# Designing a minibinder against a phosphatidylinositol-4-phosphate 5-kinase

The target is a phosphatidylinositol-4-phosphate 5-kinase from Gammaproteobacteria incertae sedis, possibly just one domain of it. Its binding site lies mainly on β-strands, where aromatic and aliphatic side chains mix with polar ones, and extends onto neighbouring loops.

Target sequence: MKDVEHTQKLFNDMKQVTTYRDGKKHGKETYWYPIGQKASECFYIDNKLEGELTAWTEFGLVIQQDNYKSGLLHGLSRVWNEEGQLESEIMFKHGKPSGKFTFYENGVKVKEGVADYSNDDSPYNFDNETVN

Starting minibinder, 76 residues: MSKEEKEKEKKEKELEKLLKRLDKAYDEYDEVEDIMAKIKILRLIAKFIREAVNLIVEAAAVTMAEIEKLAAEALQ

Structure prediction before any mutation:
Amino acid sequence: MKDVEHTQKLFNDMKQVTTYRDGKKHGKETYWYPIGQKASECFYIDNKLEGELTAWTEFGLVIQQDNYKSGLLHGLSRVWNEEGQLESEIMFKHGKPSGKFTFYENGVKVKEGVADYSNDDSPYNFDNETVN
Amino acid sequence: MSKEEKEKEKKEKELEKLLKRLDKAYDEYDEVEDIMAKIKILRLIAKFIREAVNLIVEAAAVTMAEIEKLAAEALQ
């Protein structure tokens, strides 16, 4: 069975377009604002998020960019405010913060450091030193 | 308990509460399938991480001030 697109109009008048293969999400999924602007775009392999996820405002400004591997956050996650200013960059591994993080205020770096969640015994550890 | 120790303990209690809220936010993130909902929750998670880092740095600054004070007194 080949890839099939399915379109659905949601309660908030947003439009969802999802690609399926053999009844499972596989390929691109896009949400659209009622005004026709792309609201988000992500990708699946066998119902699991894989690759980049991007989100936008109604005016086309990027507000979020994340990376997934096998359904879990894996790679860089970026958040912008609705004025287009970067607010945070956080490295994830296996769904948790692991690696470099940087925080911004009004486009200026105000904090950075390293998180380590690679240890299964302690998945939430912010004891790493913070450097400005 | 000294003034510095009370201030540090307060920040550590705030941090403990924040980490519990962060755990709950991750649970909610895992439960939703709606991508627009996941985006909203992840933005909240990023905010909580920022707040936790700020508390950790603030607690460390209190400890460093305490050490500097004790060192200054020892040099008299």
């Amino acid at each position: 069975m080949k890839d099939v697109e399915h379109t659905q109009k949601l309660f908030n008048d947003m439009k969802q377009v999802t690609t399926y293969r053999d009844g499972k999400k596989h390929g691109k999924e896009t949400y659209w604002y009622p005004i026709g602007q792309k609201a988000s775009e992500c990708f699946y392999i066998d119902n699991k998020l894989e690759g980049e996820l991007t989100a936008w405002t109604e005016f086309g400004l990027v507000i979020q960019q994340d990376n997934y591997k096998s359904g879990l956050l894996h790679g860089l996650s970026r958040v912008w405010n609705e004025e287009g200013q970067l607010e945070s960059e956080i490295m994830f591994k296996h769904g948790k913060p692991s690696g470099k993080f940087t925080f911004y205020e009004n486009g200026v770096k105000v904090k950075e450091g390293v998180a380590d969640y690679s240890n299964d015994d302690s998945p939430y550890n912010f004891d790493n030193e913070t450097v400005n | 308990m000294s003034k510095e120790e009370k201030e540090k303990e307060k920040k550590e209690k705030e941090l403990e509460k924040l980490l519990k809220r962060l755990d709950k936010a991750y649970d909610e993130y895992d439960e939703v399938e709606d991508i627009m909902a996941k985006i909203k929750i992840l933005r909240l998670i990023a905010k909580f991480i920022r707040e936790a880092v700020n508390l950790i740095v603030e607690a460390a600054a209190v400890t460093m001030a305490e050490i500097e004070k004790l060192a200054a007194e020892a040099l008299q």

The binder's second helix supplies most of the starting interface, through I35, M36, I39, L42, R43, I49, R50 and V53. Its first helix adds L22, D23, Y26 and Y29. Each step applies several mutations together to the running best, initially this design, and mutated positions always belong to the binder. All structures and binding outcomes here are computed predictions, not laboratory measurements.

## Step 1: Positions 22, 43 and 52

Changing L to F at position 22, R to K at position 43 and A to L at position 52 makes predicted binding much weaker. Originally, binder L22 rests against target Y124, binder R43 hydrogen-bonds to the target backbone at I63 and W80, and position 52 has no lasting contact. The variant cannot be placed reliably. Lysine keeps the charge but may be unable to bridge backbone groups as arginine's broad guanidinium does.

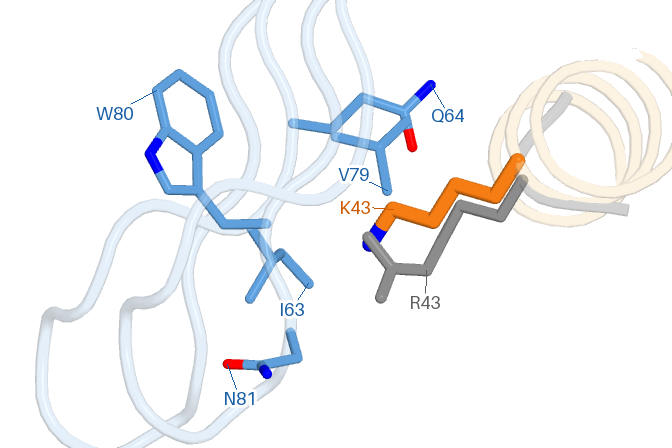
R to K at position 43, overlaid on the earlier pose near target I63 and W80, with the old side chain gray, the new one orange and target residues blue. Here and below, any dashes link polar atoms that lie close in one sampled model; a bond that most other predictions lack is treated as absent in the text.

## Step 2: Positions 22, 42 and 54

With L to N at positions 22 and 42 and N to Y at position 54, predicted affinity decreases sharply. The leucines touched target Y124 and L73, respectively, while binder N54 only grazed target K111. No dependable binding arrangement emerges, perhaps because small, polar asparagines replace hydrophobic packing poorly.

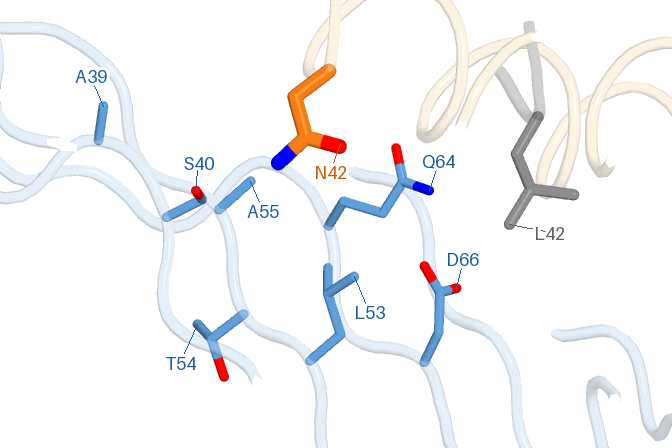
L to N at position 42, overlaid on the earlier pose near target L53, Q64 and D66.

## Step 3: Positions 34, 42 and 50

The combination of D to E at position 34, L to H at position 42 and R to H at position 50 comes out far behind in the prediction. Binder D34 hydrogen-bonded to target Y31, binder L42 met target L73, and binder R50 bonded to the target backbone at E87 and Y104. The new placement is uncertain, but histidine plausibly lacks arginine's reach.

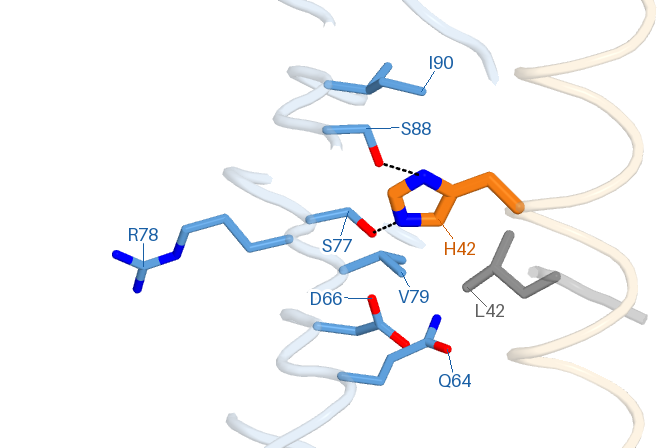
L to H at position 42, with target Q64, D66 and S77.

## Step 4: Positions 26, 36 and 62

Mutating Y to L at position 26, M to R at position 36 and V to E at position 62 is predicted to strengthen binding. All three mutations enter the running best.

Binder M36 lay against target M14, Y31 and A39. Arginine keeps the Y31 contact and adds hydrogen bonds to target S40 and the A39 backbone, suggesting that this patch suits a long chain with a polar tip. Position 26 keeps target P97 and trades target K96 for Y117, while position 62 stays off the interface. Elsewhere, binder D27 gains a salt bridge to target K96, and binder D34 loses its bond to target Y31. No single mutation can take the credit.

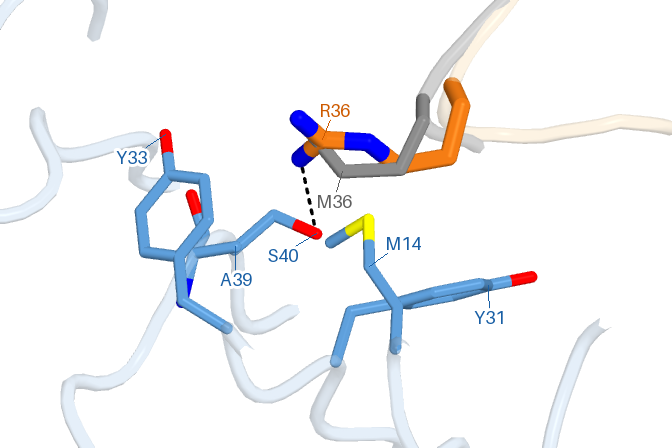
M to R at position 36, with target M14, Y31, A39 and S40.

## Step 5: Positions 39, 42 and 43

After I to K at position 39, L to R at position 42 and R to Y at position 43, the modelled interaction gets much weaker. Binder I39 sat on target L53 and A55, and binder L42 on target Q64, D66 and F92. The variant finds no convincing fit. Burying charge is probably costly, and tyrosine is unlikely to reproduce the backbone bonds made by binder R43.

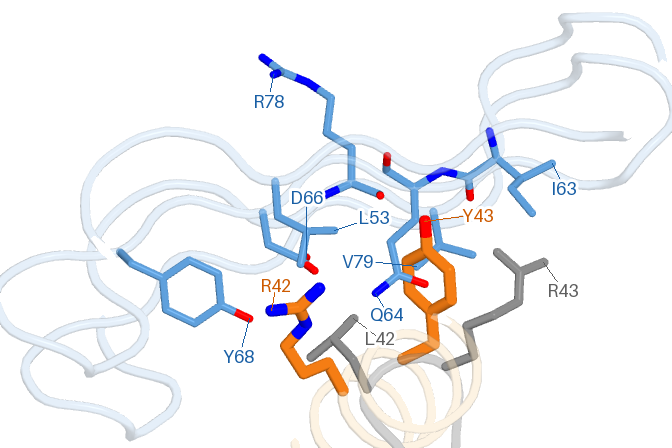
L to R at position 42 and R to Y at position 43, overlaid on the earlier pose near target I63, Q64 and D66.

## Step 6: Positions 23, 36 and 42

Substituting D to Y at position 23, R to L at position 36 and L to H at position 42 greatly decreases predicted affinity. Position 23 exchanges a hydrogen bond to target Y117 for packing. Binder L36 touches target M14 and Y31 but cannot make arginine's hydrogen bonds. Binder H42 gains hydrogen bonds to target Q64, D66 and S77, so new polar contacts do not guarantee a better prediction.

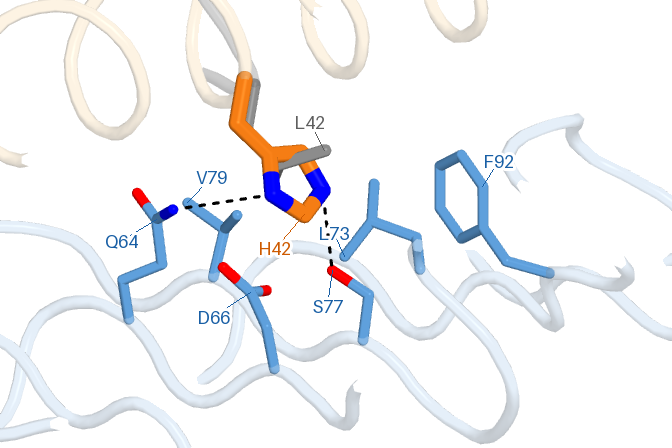
L to H at position 42, with target Q64, D66, S77 and F92.

## Step 7: Positions 15, 59 and 64

With L to V at position 15, A to E at position 59 and M to L at position 64, predicted binding is much stronger. This variant becomes the running best.

None of these positions, in the first and third helices, holds a contact with the target before or after. Elsewhere, target K96 gains a salt bridge and a backbone hydrogen bond with binder D23, plus packing from binder L26, while contacts such as binder L22 with target Y124 disappear. The helices may settle differently, but direct contacts do not explain the gain.

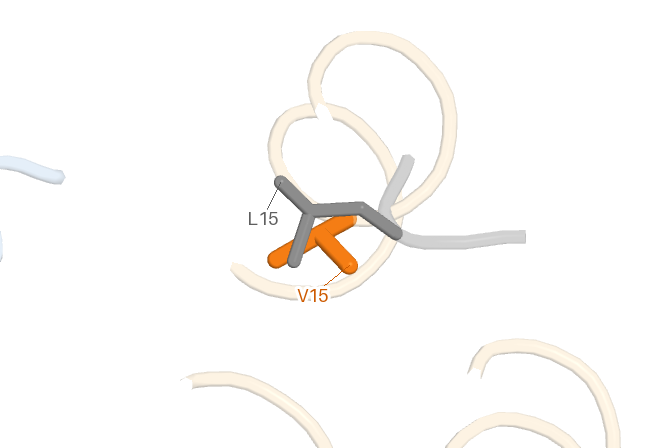
L to V at position 15, with no target residue close enough to draw.

## Step 8: Positions 35, 39 and 49

Changing I to A at position 35, I to L at position 39 and I to V at position 49 is predicted to weaken binding greatly. Binder I35 nestled among target Y31, C42, Y44, L49 and L53. Binder I39 met target L53 and A55, and binder I49 covered target I90, P97, F103 and F126. Although the replacements are all nonpolar, the complex becomes poorly defined, suggesting that size and shape matter.

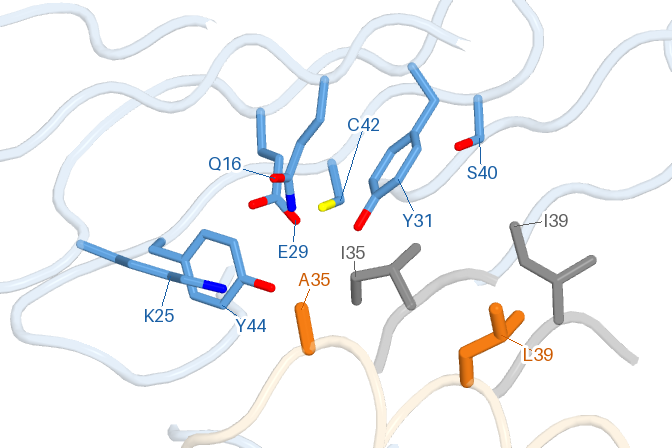
I to A at position 35 and I to L at position 39, overlaid on the earlier pose near target Y31, C42 and Y44.

## Step 9: Positions 26, 43 and 54

A variant with L to F at position 26, R to K at position 43 and N to D at position 54 comes out far behind in the prediction. Binder K43 loses the backbone bonds and merely brushes target Q64 and V79. Binder F26 reaches target F92 but leaves target Y117 and K96, and the salt bridges to K96 vanish. A new salt bridge from binder D54 to target K111 apparently cannot compensate.

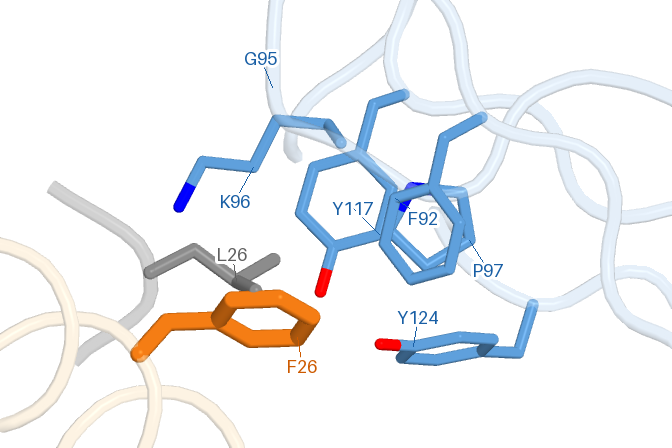
L to F at position 26, with target F92, K96, P97 and Y117.

## Step 10: Positions 29, 30 and 50

Following Y to N at position 29, D to Y at position 30 and R to K at position 50, predicted affinity decreases steeply. Binder N29 loses tyrosine's hydrogen bond to target Y68, while position 30 still touches target L72. Binder K50 stays against target F103 but swaps the backbone bonds at target E87 and Y104 for a salt bridge to target E105, possibly a poor exchange.

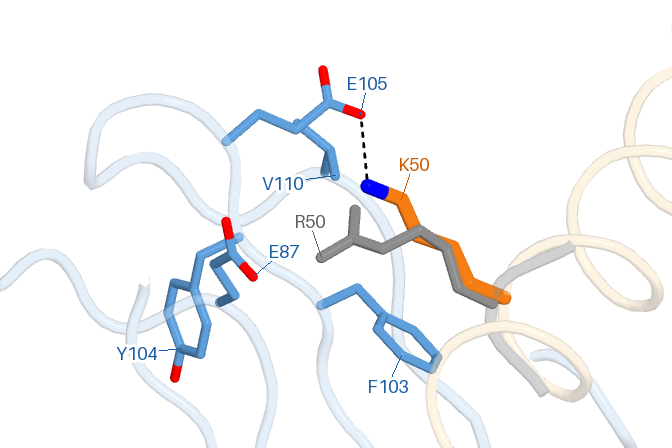
R to K at position 50, with target E87, F103, Y104 and E105.

## Step 11: Positions 38, 43 and 53

Together, K to L at position 38, R to F at position 43 and V to Q at position 53 make the modelled interaction much weaker. Binder K38 lay along target L49 and Y68, and binder V53 among target F101, F103 and F126. The new contacts cannot be trusted. Phenylalanine lacks arginine's hydrogen-bond donors, and glutamine may be too polar for that aromatic cluster.

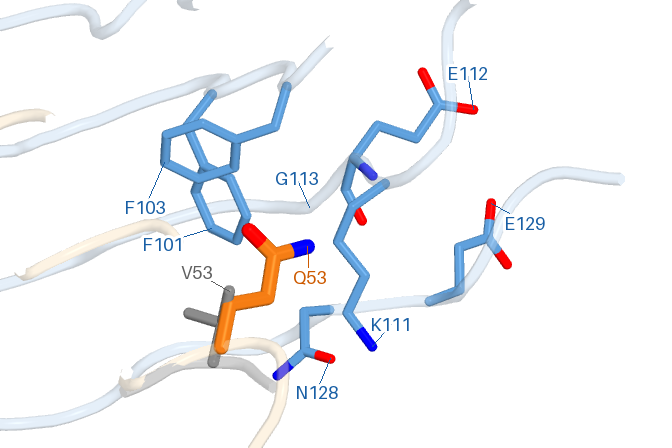
V to Q at position 53, overlaid on the earlier pose near target F101, F103 and K111.

## Step 12: Positions 26, 27 and 43

Mutating L to M at position 26, D to N at position 27 and R to K at position 43 leaves predicted binding far weaker, with no clear docking geometry. Binder L26 and D27 both engaged target K96, and neutral asparagine cannot keep the salt bridge. Lysine at position 43 may again forfeit the backbone bonds, as in step 9.

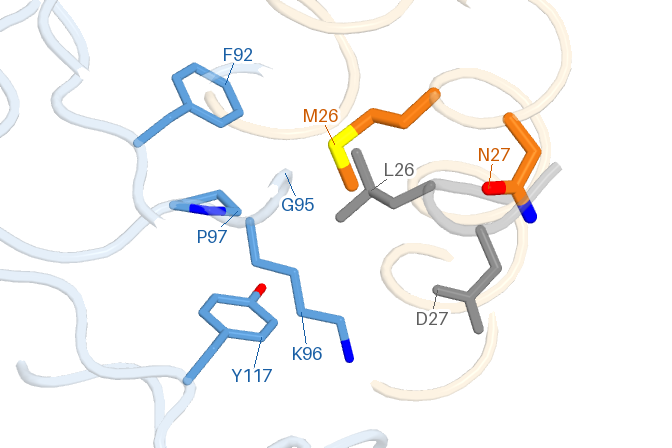
L to M at position 26 and D to N at position 27, with target K96, P97 and Y117.

## Step 13: Positions 51, 58 and 71

With E to A at position 51, E to K at position 58 and A to L at position 71, predicted affinity is essentially unchanged. Neither the old nor the new side chains engage the target consistently, which may explain the tolerance. These mutations are not carried forward.

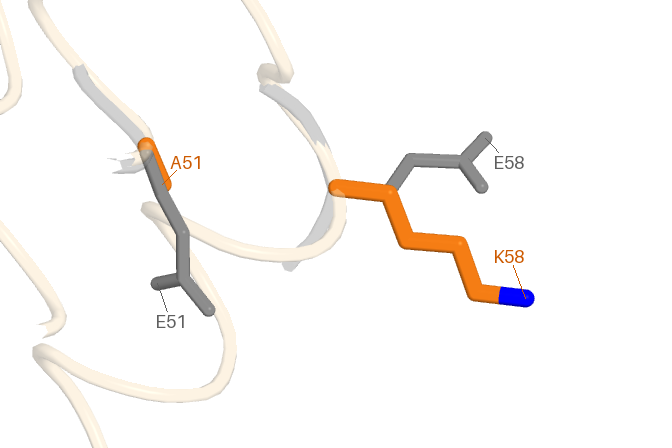
E to A at position 51 and E to K at position 58, with no target residue close enough to draw.

## Step 14: Positions 23, 33 and 36

Introducing D to A at position 23, E to I at position 33 and R to E at position 36 is predicted to weaken binding severely. Binder A23 gives up the bonds to target K96 and Y124, while loop position 33 had little contact to lose. Binder E36 leaves arginine's patch and only skims target N12. The whole binder shifts, plausibly because polar anchors on both helices are gone.

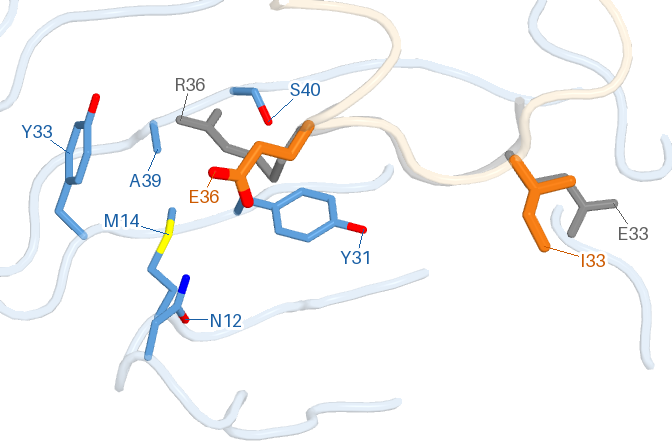
R to E at position 36 and E to I at position 33, with target N12, Y31, A39 and S40.

## Step 15: Positions 36, 49 and 53

After R to K at position 36, I to M at position 49 and V to A at position 53, the modelled interaction gets far weaker. Binder K36 retains only target M14, and binder M49 trades target F126 for F101. Binder A53 loses the aromatic cluster, probably because a methyl group is too small to fill it. Binder D23 also lets go of target K96.

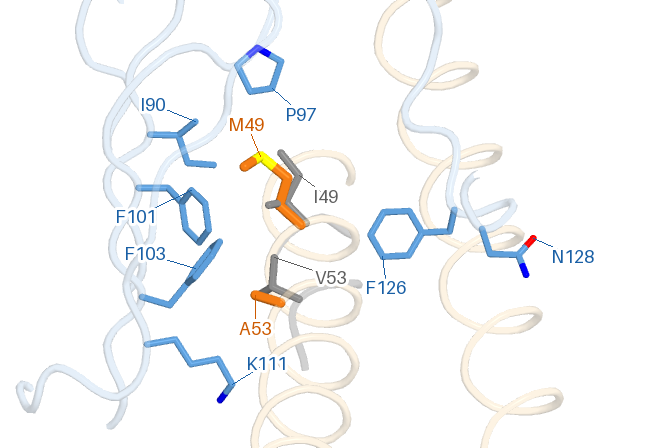
I to M at position 49 and V to A at position 53, with target F101, F103 and F126.

## Step 16: Positions 26, 36 and 38

Reverting L to Y at position 26 and R to M at position 36, alongside K to Y at position 38, sharply decreases predicted affinity. Binder Y26 loses target P97 and Y117, and binder M36 preserves packing without hydrogen bonds. Binder Y38 gains a hydrogen bond to target Y68 as binder Y29 loses its own. The salt bridge from binder D27 to target K96 also disappears, so undoing contacts gained in step 4 may contribute.

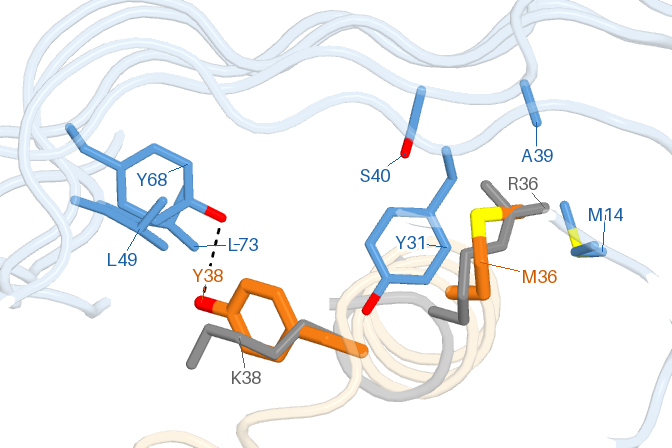
R to M at position 36 and K to Y at position 38, with target Y31, A39 and Y68.

## Step 17: Positions 19, 20 and 22

The set of L to F at position 19, K to M at position 20 and L to I at position 22 comes out far behind in the prediction. Binder L19 touched target Y117, Y124 and F126, whereas phenylalanine meets target P123 and Y124. Position 20 loses target Y124, and position 22 moves from target Y117 to Y124. Contacts with target K96 are lost too, suggesting that the first helix sits differently.

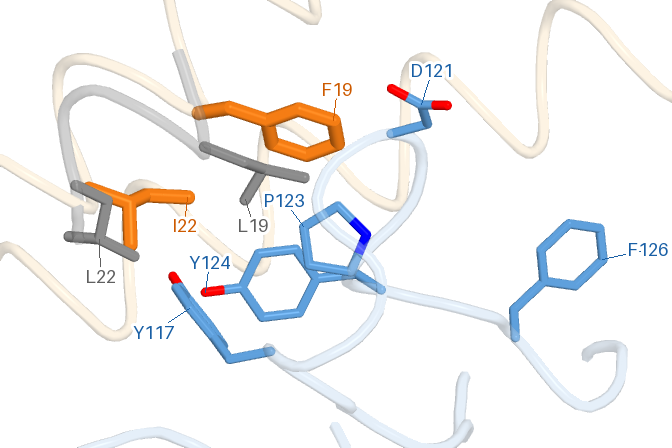
L to F at position 19 and L to I at position 22, with target Y117, P123 and Y124.

## Step 18: Positions 26, 43 and 53

With L to K at position 26, R to E at position 43 and V to I at position 53, predicted binding is much weaker, and the binder's placement is unresolved. Lysine may repel target K96 where leucine lay against it. Glutamate cannot donate arginine's hydrogen bonds to the target backbone, and isoleucine might crowd target F101 and F103.

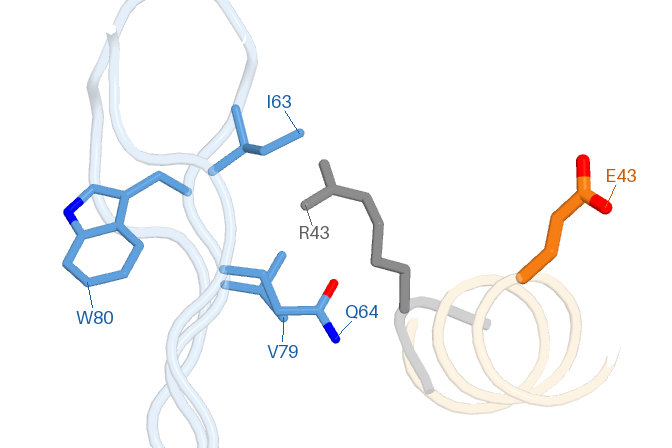
R to E at position 43, overlaid on the earlier pose near target I63, V79 and W80.

## The final design

The overall best is the design from step 7. It carries Y to L at position 26, M to R at position 36 and V to E at position 62 from step 4, plus L to V at position 15, A to E at position 59 and M to L at position 64. Its predicted binding is much stronger than the starting design's, and its modelled interface is well defined.

Final sequence: MSKEEKEKEKKEKEVEKLLKRLDKALDEYDEVEDIRAKIKILRLIAKFIREAVNLIVEEAAETLAEIEKLAAEALQ

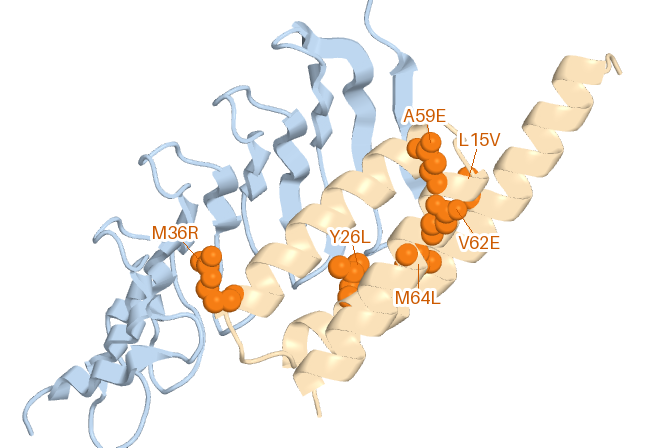
The final complex, with the target pale blue, the binder pale orange and side chains that differ from the start as orange spheres.

## What this target wants from a binder

Because mutations were always grouped, preferences at single positions are inferences. The predictions favor a second helix with closely fitting aliphatic side chains: I35 and I39 around target L53, L42 against target L73 and F92, and I49 and V53 against target F103 and F126. They also favor arginines at binder positions 36, 43 and 50, each combining packing with hydrogen bonding to the target backbone.

On the first helix, the predictions favor leucines at positions 19 and 26 beside target Y117, aspartates at positions 23 and 27 paired with target K96, and tyrosine at position 29 bonded to target Y68.

They disfavor variants that shrink the hydrophobic anchors or make them polar, remove the acidic partners of target K96, or replace the interface arginines, even with lysine. Positions outside the interface appear to be the safer places to vary.